A binder for this site on an acetyltransferase from Flavobacteriales has to satisfy mixed chemistry: acidic and basic side chains lie close to hydrophobic ones, along with backbone groups able to form hydrogen bonds. Covering the nonpolar surface without stranding a charge is the problem for an 89-residue minibinder.

Target sequence: MKLQFKLHRGAYVYSSLNTNLFSEDEILFSFKEKEGNTFLVLEAIAKNYNVSYNQLWALISVENITSLSATGITAHISGVLSQENIPCNMIAAFHHDYLLVPLESAEKAMSVLSK

Starting binder: NKLRELPAVLIEPGDLSLEEVLEEAEEFKEAAEEEGVTDPEAIEQLDKMIEAVEKGDYDAAIVALLRFYRAAGYPREYMLDILFGSASQ

Predicted complex (target, then binder):
Amino acid sequence: MKLQFKLHRGAYVYSSLNTNLFSEDEILFSFKEKEGNTFLVLEAIAKNYNVSYNQLWALISVENITSLSATGITAHISGVLSQENIPCNMIAAFHHDYLLVPLESAEKAMSVLSK
Amino acid sequence: NKLRELPAVLIEPGDLSLEEVLEEAEEFKEAAEEEGVTDPEAIEQLDKMIEAVEKGDYDAAIVALLRFYRAAGYPREYMLDILFGSASQ
Repeated sequence: MKLQFKLHRGAYVYSSLNTNLFSEDEILFSFKEKEGNTFLVLEAIAKNYNVSYNQLWALISVENITSLSATGITAHISGVLSQENIPCNMIAAFHHDYLLVPLESAEKAMSVLSK
Repeated sequence: NKLRELPAVLIEPGDLSLEEVLEEAEEFKEAAEEEGVTDPEAIEQLDKMIEAVEKGDYDAAIVALLRFYRAAGYPREYMLDILFGSASQ
């Protein structure tokens, strides 16, 4: 199976908040932790609420609708990027997998993943 | 559809000048008015979006545009265009 990847426009940030400041429609991804709620949003949205962040990320989608054997796919993607010292944050969603890479690494990540 | 093209311009304007971005935003406003948007909050967010673009504050414009889509009752895809960076390819 040949994976297909799409690089999305924009810069994204992670934040951890005890109280949600964002409207539901502003949140790309969220996760509840004991330390607070993780939110993934566009940088523009974080700036609008004066929410602090320290890293910009690029969003890449796996365009293929993947099977429940996604563990092999996750290992492949993270392994390929790790060999190039590119950090990777995987999000397994219902229809697609997504990954976040440092914004400055986005083009290199797409090049490596497309091989 | 002009009502789905503005997010990409605000997120990644490229070499467009402020005047060119403002023209795109004003064309968006005209298209929204032609569709008969009357909700007071939607009108307020549309005005806020234009004011933000006039100041070159595209981040505030993006937020106002997202709120406009919600208040005016546009399909979910319109707000998703913003969240996914409106990659038109």

Every structure here, and every gain, loss or lack of change in binding, is a computational estimate rather than a measurement. Each step makes replacements in the incumbent, the best design so far, and is judged against it.

Q: Ile62, in the binder's fourth helix, rests against the target's Ala44. What does Ile62→Val do?

A: The replacement is predicted to be tolerated, and the incumbent stays. Valine still reaches Ala44, so the extra carbon of isoleucine seems to add little.

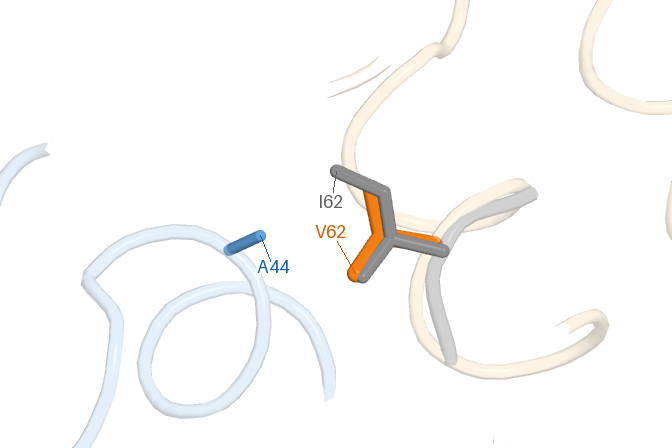
Ile62→Val beside the target's Ala44, with the old side chain gray, the new one orange and target residues blue. These views use one predicted model apiece and draw its polar contacts as dashes; the text counts only contacts that most of the models share.

Q: The binder's Arg70 hydrogen-bonds to the target's Ser23 and forms a salt bridge with Asp25. Leu83, in the fifth helix, lies against the target's Asp25 and Glu26, its backbone bonded to Tyr12. How do Arg70→His and Leu83→Arg fare together?

A: Predicted binding is reduced, so neither is kept. His70 makes only a hydrogen bond to Asp25. Arg83 retains the Tyr12 bond, pairs with Asp25, bonds to the target backbone at Asp25 and Ile27, and touches Leu28. These gains may not repay the lost salt bridge at 70 or the cost of partly burying a charge.

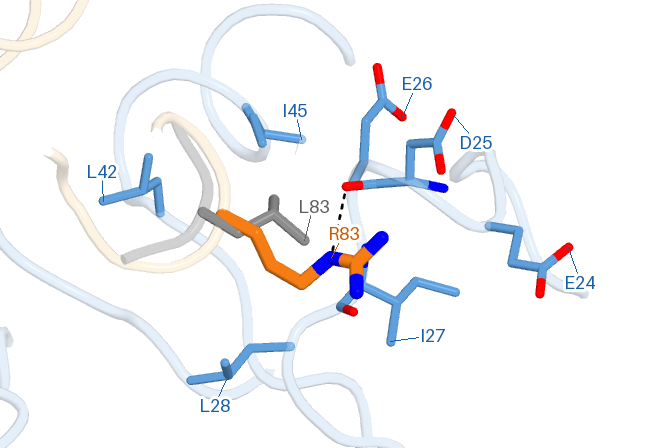
Leu83→Arg among the target's Asp25, Glu26, Ile27 and Leu28.

Q: Leu66, in the binder's fourth helix, contacts the target's Asp25 and Glu26. What follows from Leu66→Ile?

A: Predicted binding is essentially unchanged, and leucine remains. Isoleucine keeps Glu26 and trades Asp25 for the target's Ile45, apparently an even exchange.

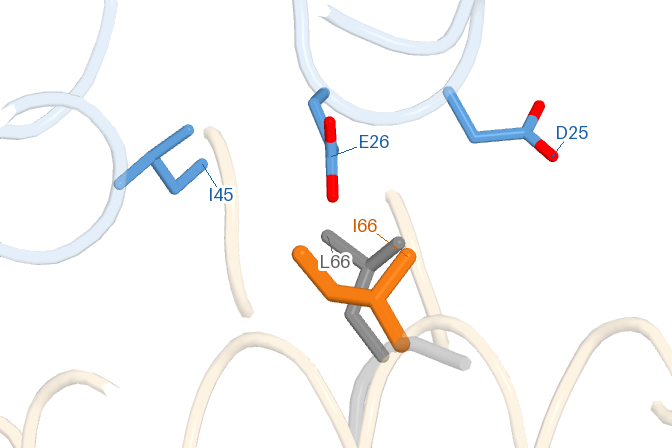
Leu66→Ile near the target's Asp25, Glu26 and Ile45.

Q: The binder's Arg70 engages the target's Ser23 and Asp25, while Gly85, in the loop after the fifth helix, only grazes Arg9 and Tyr12. What about Arg70→Lys with Gly85→Arg?

A: The pair is predicted to impair binding and is dropped. Lys70 preserves the Asp25 salt bridge but loses Ser23. Arg85 bonds to the backbone of Arg9 and lies against Arg9, Gly10 and Leu42, while the binder's Glu12 and Ile62 lose packing contacts. Placing one arginine beside another may be costly, though either replacement could be responsible.

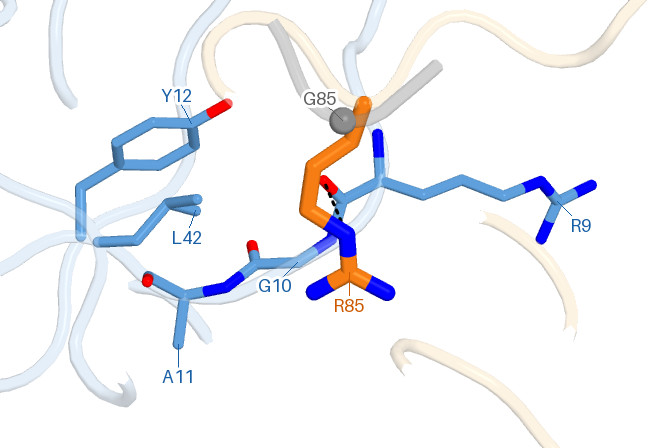
Gly85→Arg near the target's Arg9, Gly10 and Leu42.

Q: The binder's Asn1 has no lasting contact with the target, whereas Leu83 meets Tyr12, Asp25 and Glu26. What is the effect of Asn1→Asp with Leu83→Pro?

A: The combination is predicted to be severely damaging and is discarded. No reliable bound arrangement emerges. Proline is the likelier cause, since it lacks an amide hydrogen and could distort the helix where its backbone meets the target, but it is not tested alone.

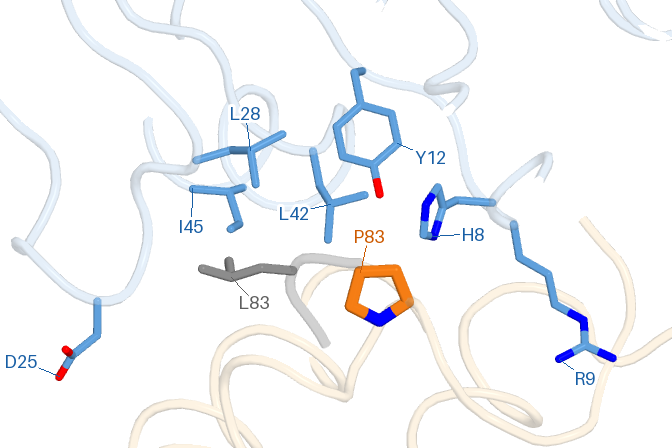
Leu83→Pro laid onto the earlier design's pose, near the target's Tyr12, Asp25 and Leu28.

Q: Ile11, in the binder's first helix, leans on the target's Arg9, and Ile82, in the fifth, just brushes Leu42. How do Ile11→Tyr and Ile82→Phe compare with the incumbent?

A: Predicted binding is sharply reduced, and the incumbent stands. Tyr11 spreads across Arg9, Gly10 and Leu42, while Phe82 remains at the fringe of Leu42. The contacts do not explain the loss, though two rigid rings might strain the binder's own packing.

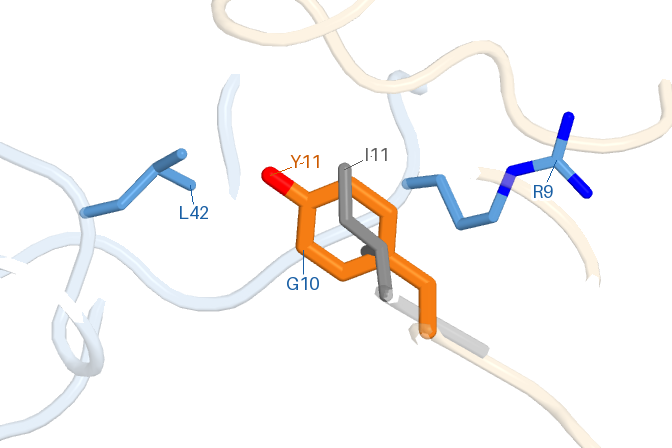
Ile11→Tyr beside the target's Arg9, Gly10 and Leu42.

Q: Asp59, in the binder's fourth helix, touches the target's Ala44 and pairs with Lys47. Phe84, in the fifth, sits against the target's His8, Leu28, Leu59 and Tyr98, with a backbone bond to His8. What happens with Asp59→Gln and Phe84→Gly?

A: Together they are predicted to be very harmful, and both are rejected. The complex cannot be modelled with confidence. A charge and a large hydrophobic side chain vanish at once, so the blame cannot be divided.

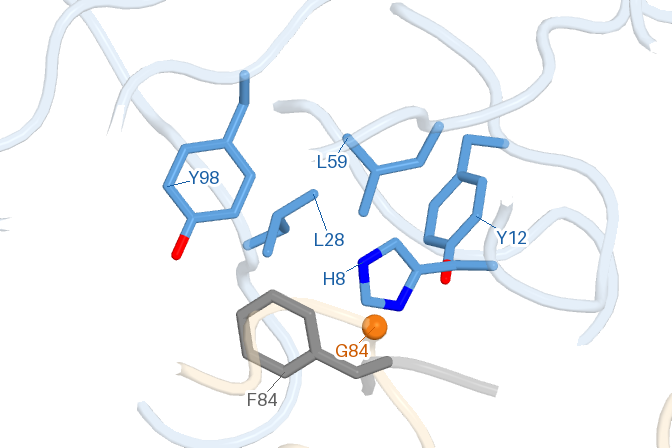
Phe84→Gly amid the target's His8, Tyr12, Leu28, Leu59 and Tyr98.

Q: The binder's Ile11 contacts the target's Arg9, and Leu66 contacts Asp25 and Glu26. What comes of Ile11→Met with Leu66→Met?

A: This pair is predicted to improve binding, and the variant becomes the incumbent. Met11 reaches Leu42 as well as Arg9, and Met66 settles on Glu26 and Ile45. The binder's Arg70 gives up Ser23 for a salt bridge with Glu26, and Val63 takes over Ala44 from Ile62. Tyr11 and Ile66 reach those same partners in variants that bring no gain, so methionine's flexible fit may be what matters. Neither replacement can be credited alone.

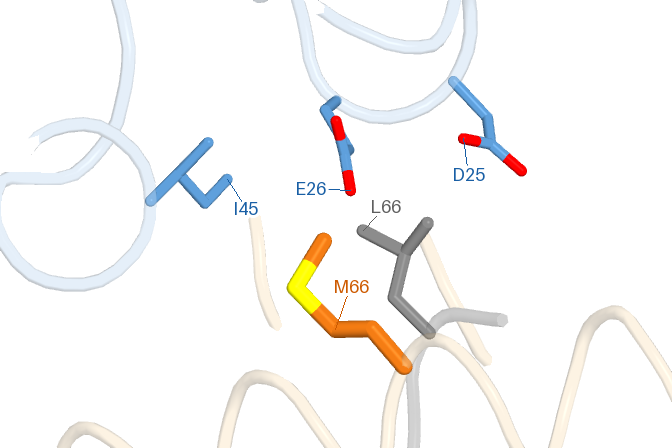
Leu66→Met near the target's Asp25, Glu26 and Ile45.

Q: The binder's Asp59 lies on the target's Ala44 and forms a salt bridge with Lys47. What does Asp59→Asn do?

A: It is predicted to be harmful, so aspartate stays. Asparagine still touches Ala44, but the salt bridge is gone and the binder's Val63 slips off Ala44. Since the two side chains are similar in shape, the charge is probably what counts.

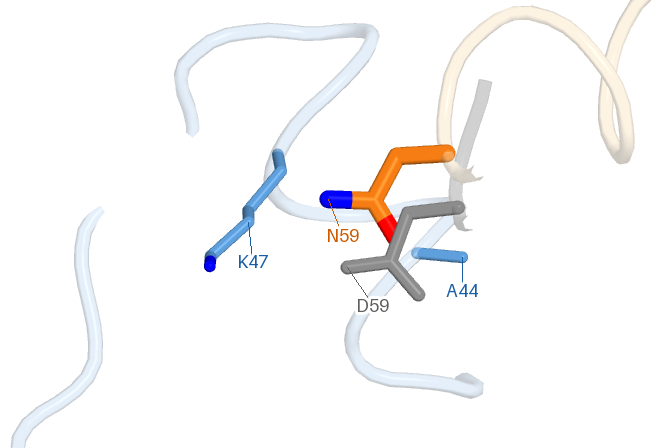
Asp59→Asn beside the target's Ala44 and Lys47.

Q: In the incumbent, Gly85 makes a backbone-to-backbone hydrogen bond with the target's Arg9. How does Gly85→Gln fare?

A: Predicted binding is reduced, and glycine is retained. Glutamine rests against Arg9 without that bond, and the binder's Met11 loses Leu42. Glycine probably allows a close approach or backbone turn that longer side chains hinder, which would also fit the Arg85 variant.

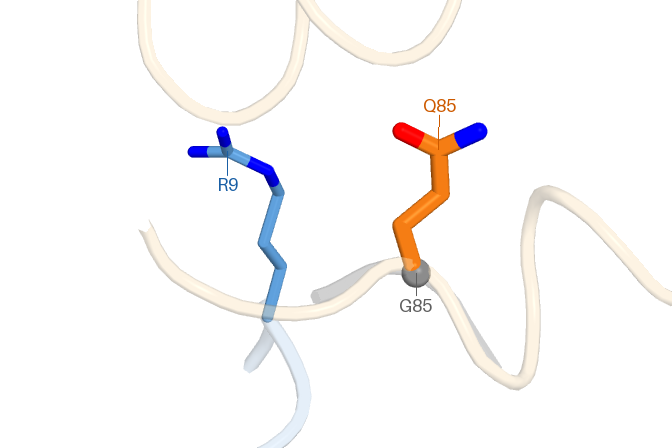
Gly85→Gln next to the target's Arg9.

Q: Ser86, in the same binder loop, hydrogen-bonds through its backbone to the target's Arg9. What is the result of Ser86→Asp?

A: The replacement is predicted to be advantageous and joins the incumbent. Aspartate keeps the bond and adds contact with the target's Lys6, while the binder's Ala87 comes to rest on Arg9. A negative charge plausibly suits this basic stretch.

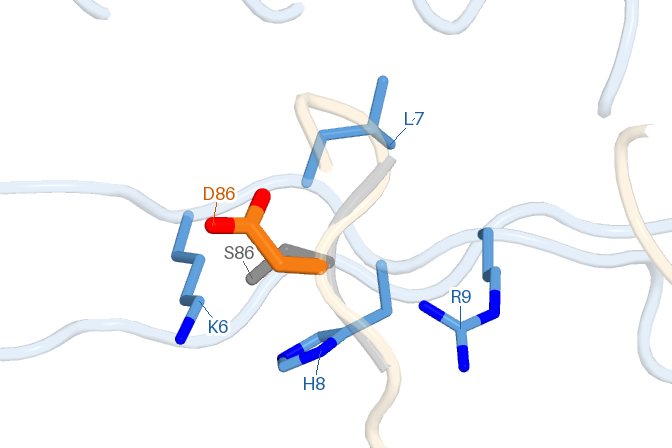
Ser86→Asp alongside the target's Lys6, Leu7, His8 and Arg9.

Q: The binder's Phe84 occupies the patch formed by the target's His8, Leu28, Leu59 and Tyr98. What follows from Phe84→Asn?

A: This step is predicted to impair binding and is not carried forward. Asparagine holds the backbone bond to His8 but loses all the packing. Nearby, the binder's Asp81 and Gly85 lose backbone bonds to Arg9 and His8, respectively. A small polar side chain seems unable to cover this largely hydrophobic patch.

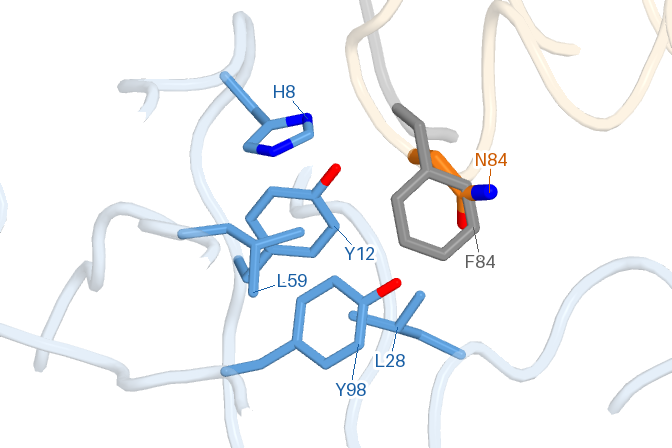
Phe84→Asn amid the target's His8, Leu28, Leu59 and Tyr98.

Q: Ala8, in the binder's first helix, scarcely reaches the target's Arg9. What does Ala8→His bring?

A: It is predicted to be damaging, so alanine remains. The new histidine lies against Arg9 and hydrogen-bonds to it, but the binder's Met11 loses its contact there and Val63 leaves Ala44. The added bulk may displace more useful interactions.

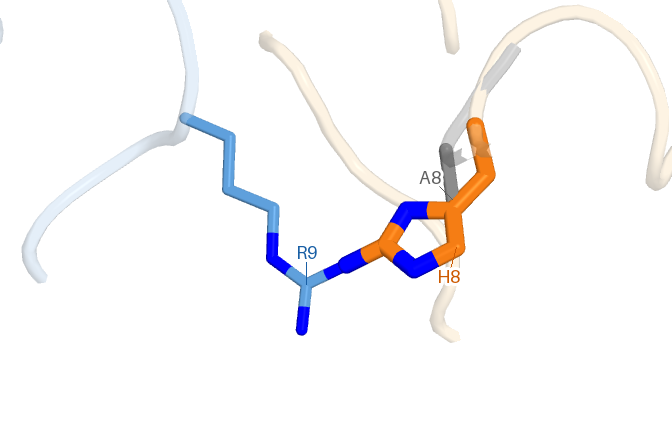
Ala8→His beside the target's Arg9.

Q: The incumbent's Leu83 is linked to the target by its backbone bond to Tyr12. How does Leu83→Lys turn out?

A: Predicted binding is reduced, and leucine is kept. Lysine preserves that bond, bonds to the target backbone at Asp25 and Ile27, and touches Glu26, Ile27 and Leu28. However, the binder's Asp81 and Gly85 lose backbone bonds to Arg9 and His8, and Asp86 leaves Lys6. As may also happen with arginine, inserting a long charged side chain seems to cost more than its new bonds return.

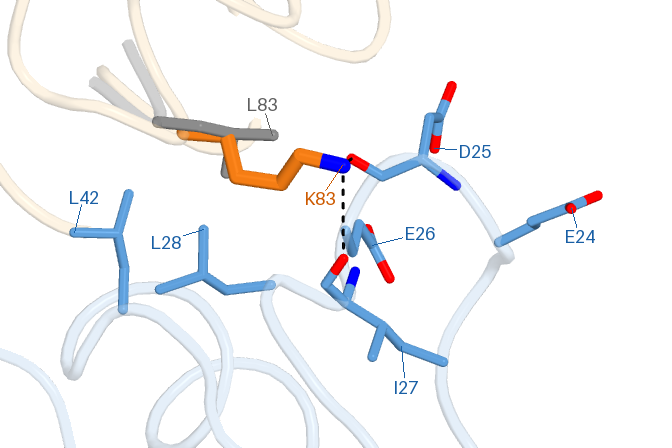
Leu83→Lys among the target's Asp25, Glu26, Ile27 and Leu28.

Q: The binder's Phe84 contacts the target's His8, Leu28, Leu59 and Tyr98, with its backbone bonded to His8. What is the effect of Phe84→Leu?

A: The replacement is predicted to be helpful, giving a new incumbent. Leucine retains the backbone bond and packing with His8 and Leu28, but no longer reaches the target's Leu59 or Tyr98. Fewer contacts do not explain a gain. Perhaps leucine supplies the hydrophobic cover that asparagine and glycine lack while fitting more easily than a ring.

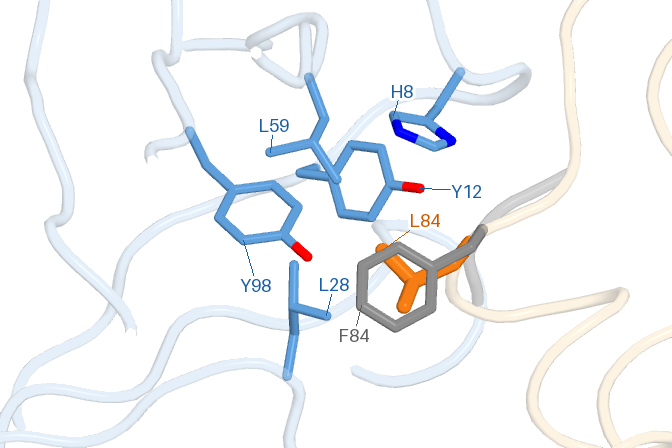
Phe84→Leu amid the target's His8, Leu28, Leu59 and Tyr98.

Q: The binder's Gly85 now makes backbone bonds with the target's His8 and Arg9, while Asp86 forms a salt bridge with Lys6 and a backbone bond to Arg9. What happens with Gly85→Gln and Asp86→Ser?

A: The pair is predicted to impair binding greatly, and the incumbent stays. Gln85 lies against Arg9, Gly10 and Leu42, Ser86 only skims Lys6, and the backbone bonds at both positions disappear. The binder's Met11 also loses Arg9 and Leu42. Earlier single steps favor glycine and aspartate here, so both replacements probably contribute.

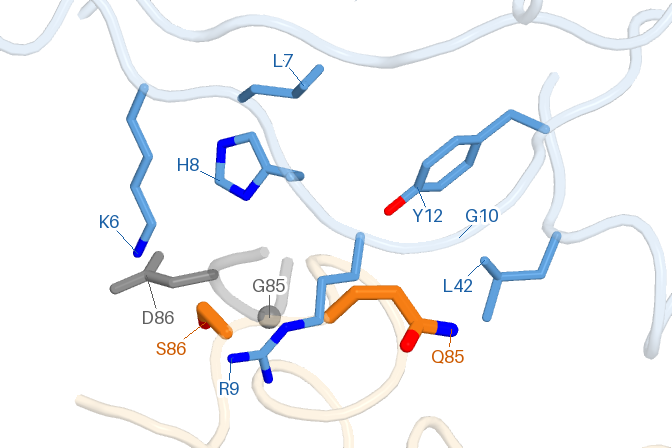
Gly85→Gln and Asp86→Ser near the target's Lys6, His8, Arg9, Gly10 and Leu42.

The best design overall carries Ile11→Met, Leu66→Met, Phe84→Leu and Ser86→Asp. Its predicted binding is greatly improved over the start, and its interface is modelled with confidence.

Final binder: NKLRELPAVLMEPGDLSLEEVLEEAEEFKEAAEEEGVTDPEAIEQLDKMIEAVEKGDYDAAIVALMRFYRAAGYPREYMLDILLGDASQ

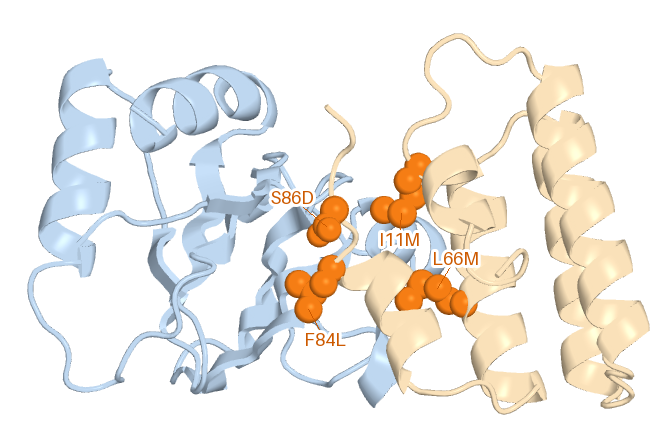
The whole final complex, with the target pale blue, the binder pale orange and side chains that differ from the start as orange spheres.

For this target, the predictions favor a binder whose backbone, from Asp81 to Ala87, can hydrogen-bond with the target's Leu7, His8, Arg9 and Tyr12. Within that binder segment, they favor leucine at 83, a hydrophobic side chain at 84 (leucine over phenylalanine), glycine at 85 and aspartate at 86, facing the target's Lys6.

On the fourth helix, they favor a negative charge at 59 opposite the target's Lys47. Arg70 pairs with the target's Asp25 and Glu26 and appears worth keeping, although it is never replaced alone. Methionines at binder positions 11 and 66 are favored as a pair, reaching the target's Leu42 and Ile45, while 62 accepts valine or isoleucine.

The predictions argue against histidine at binder position 8, a neutral amide at 59, lysine at 83, a small polar residue at 84 and a long side chain at 85. Proline or arginine at 83 and aromatic rings at 11 and 82 are also suspect, though only from paired replacements. Added contacts offer little predicted benefit when they disturb the backbone bonds along this site.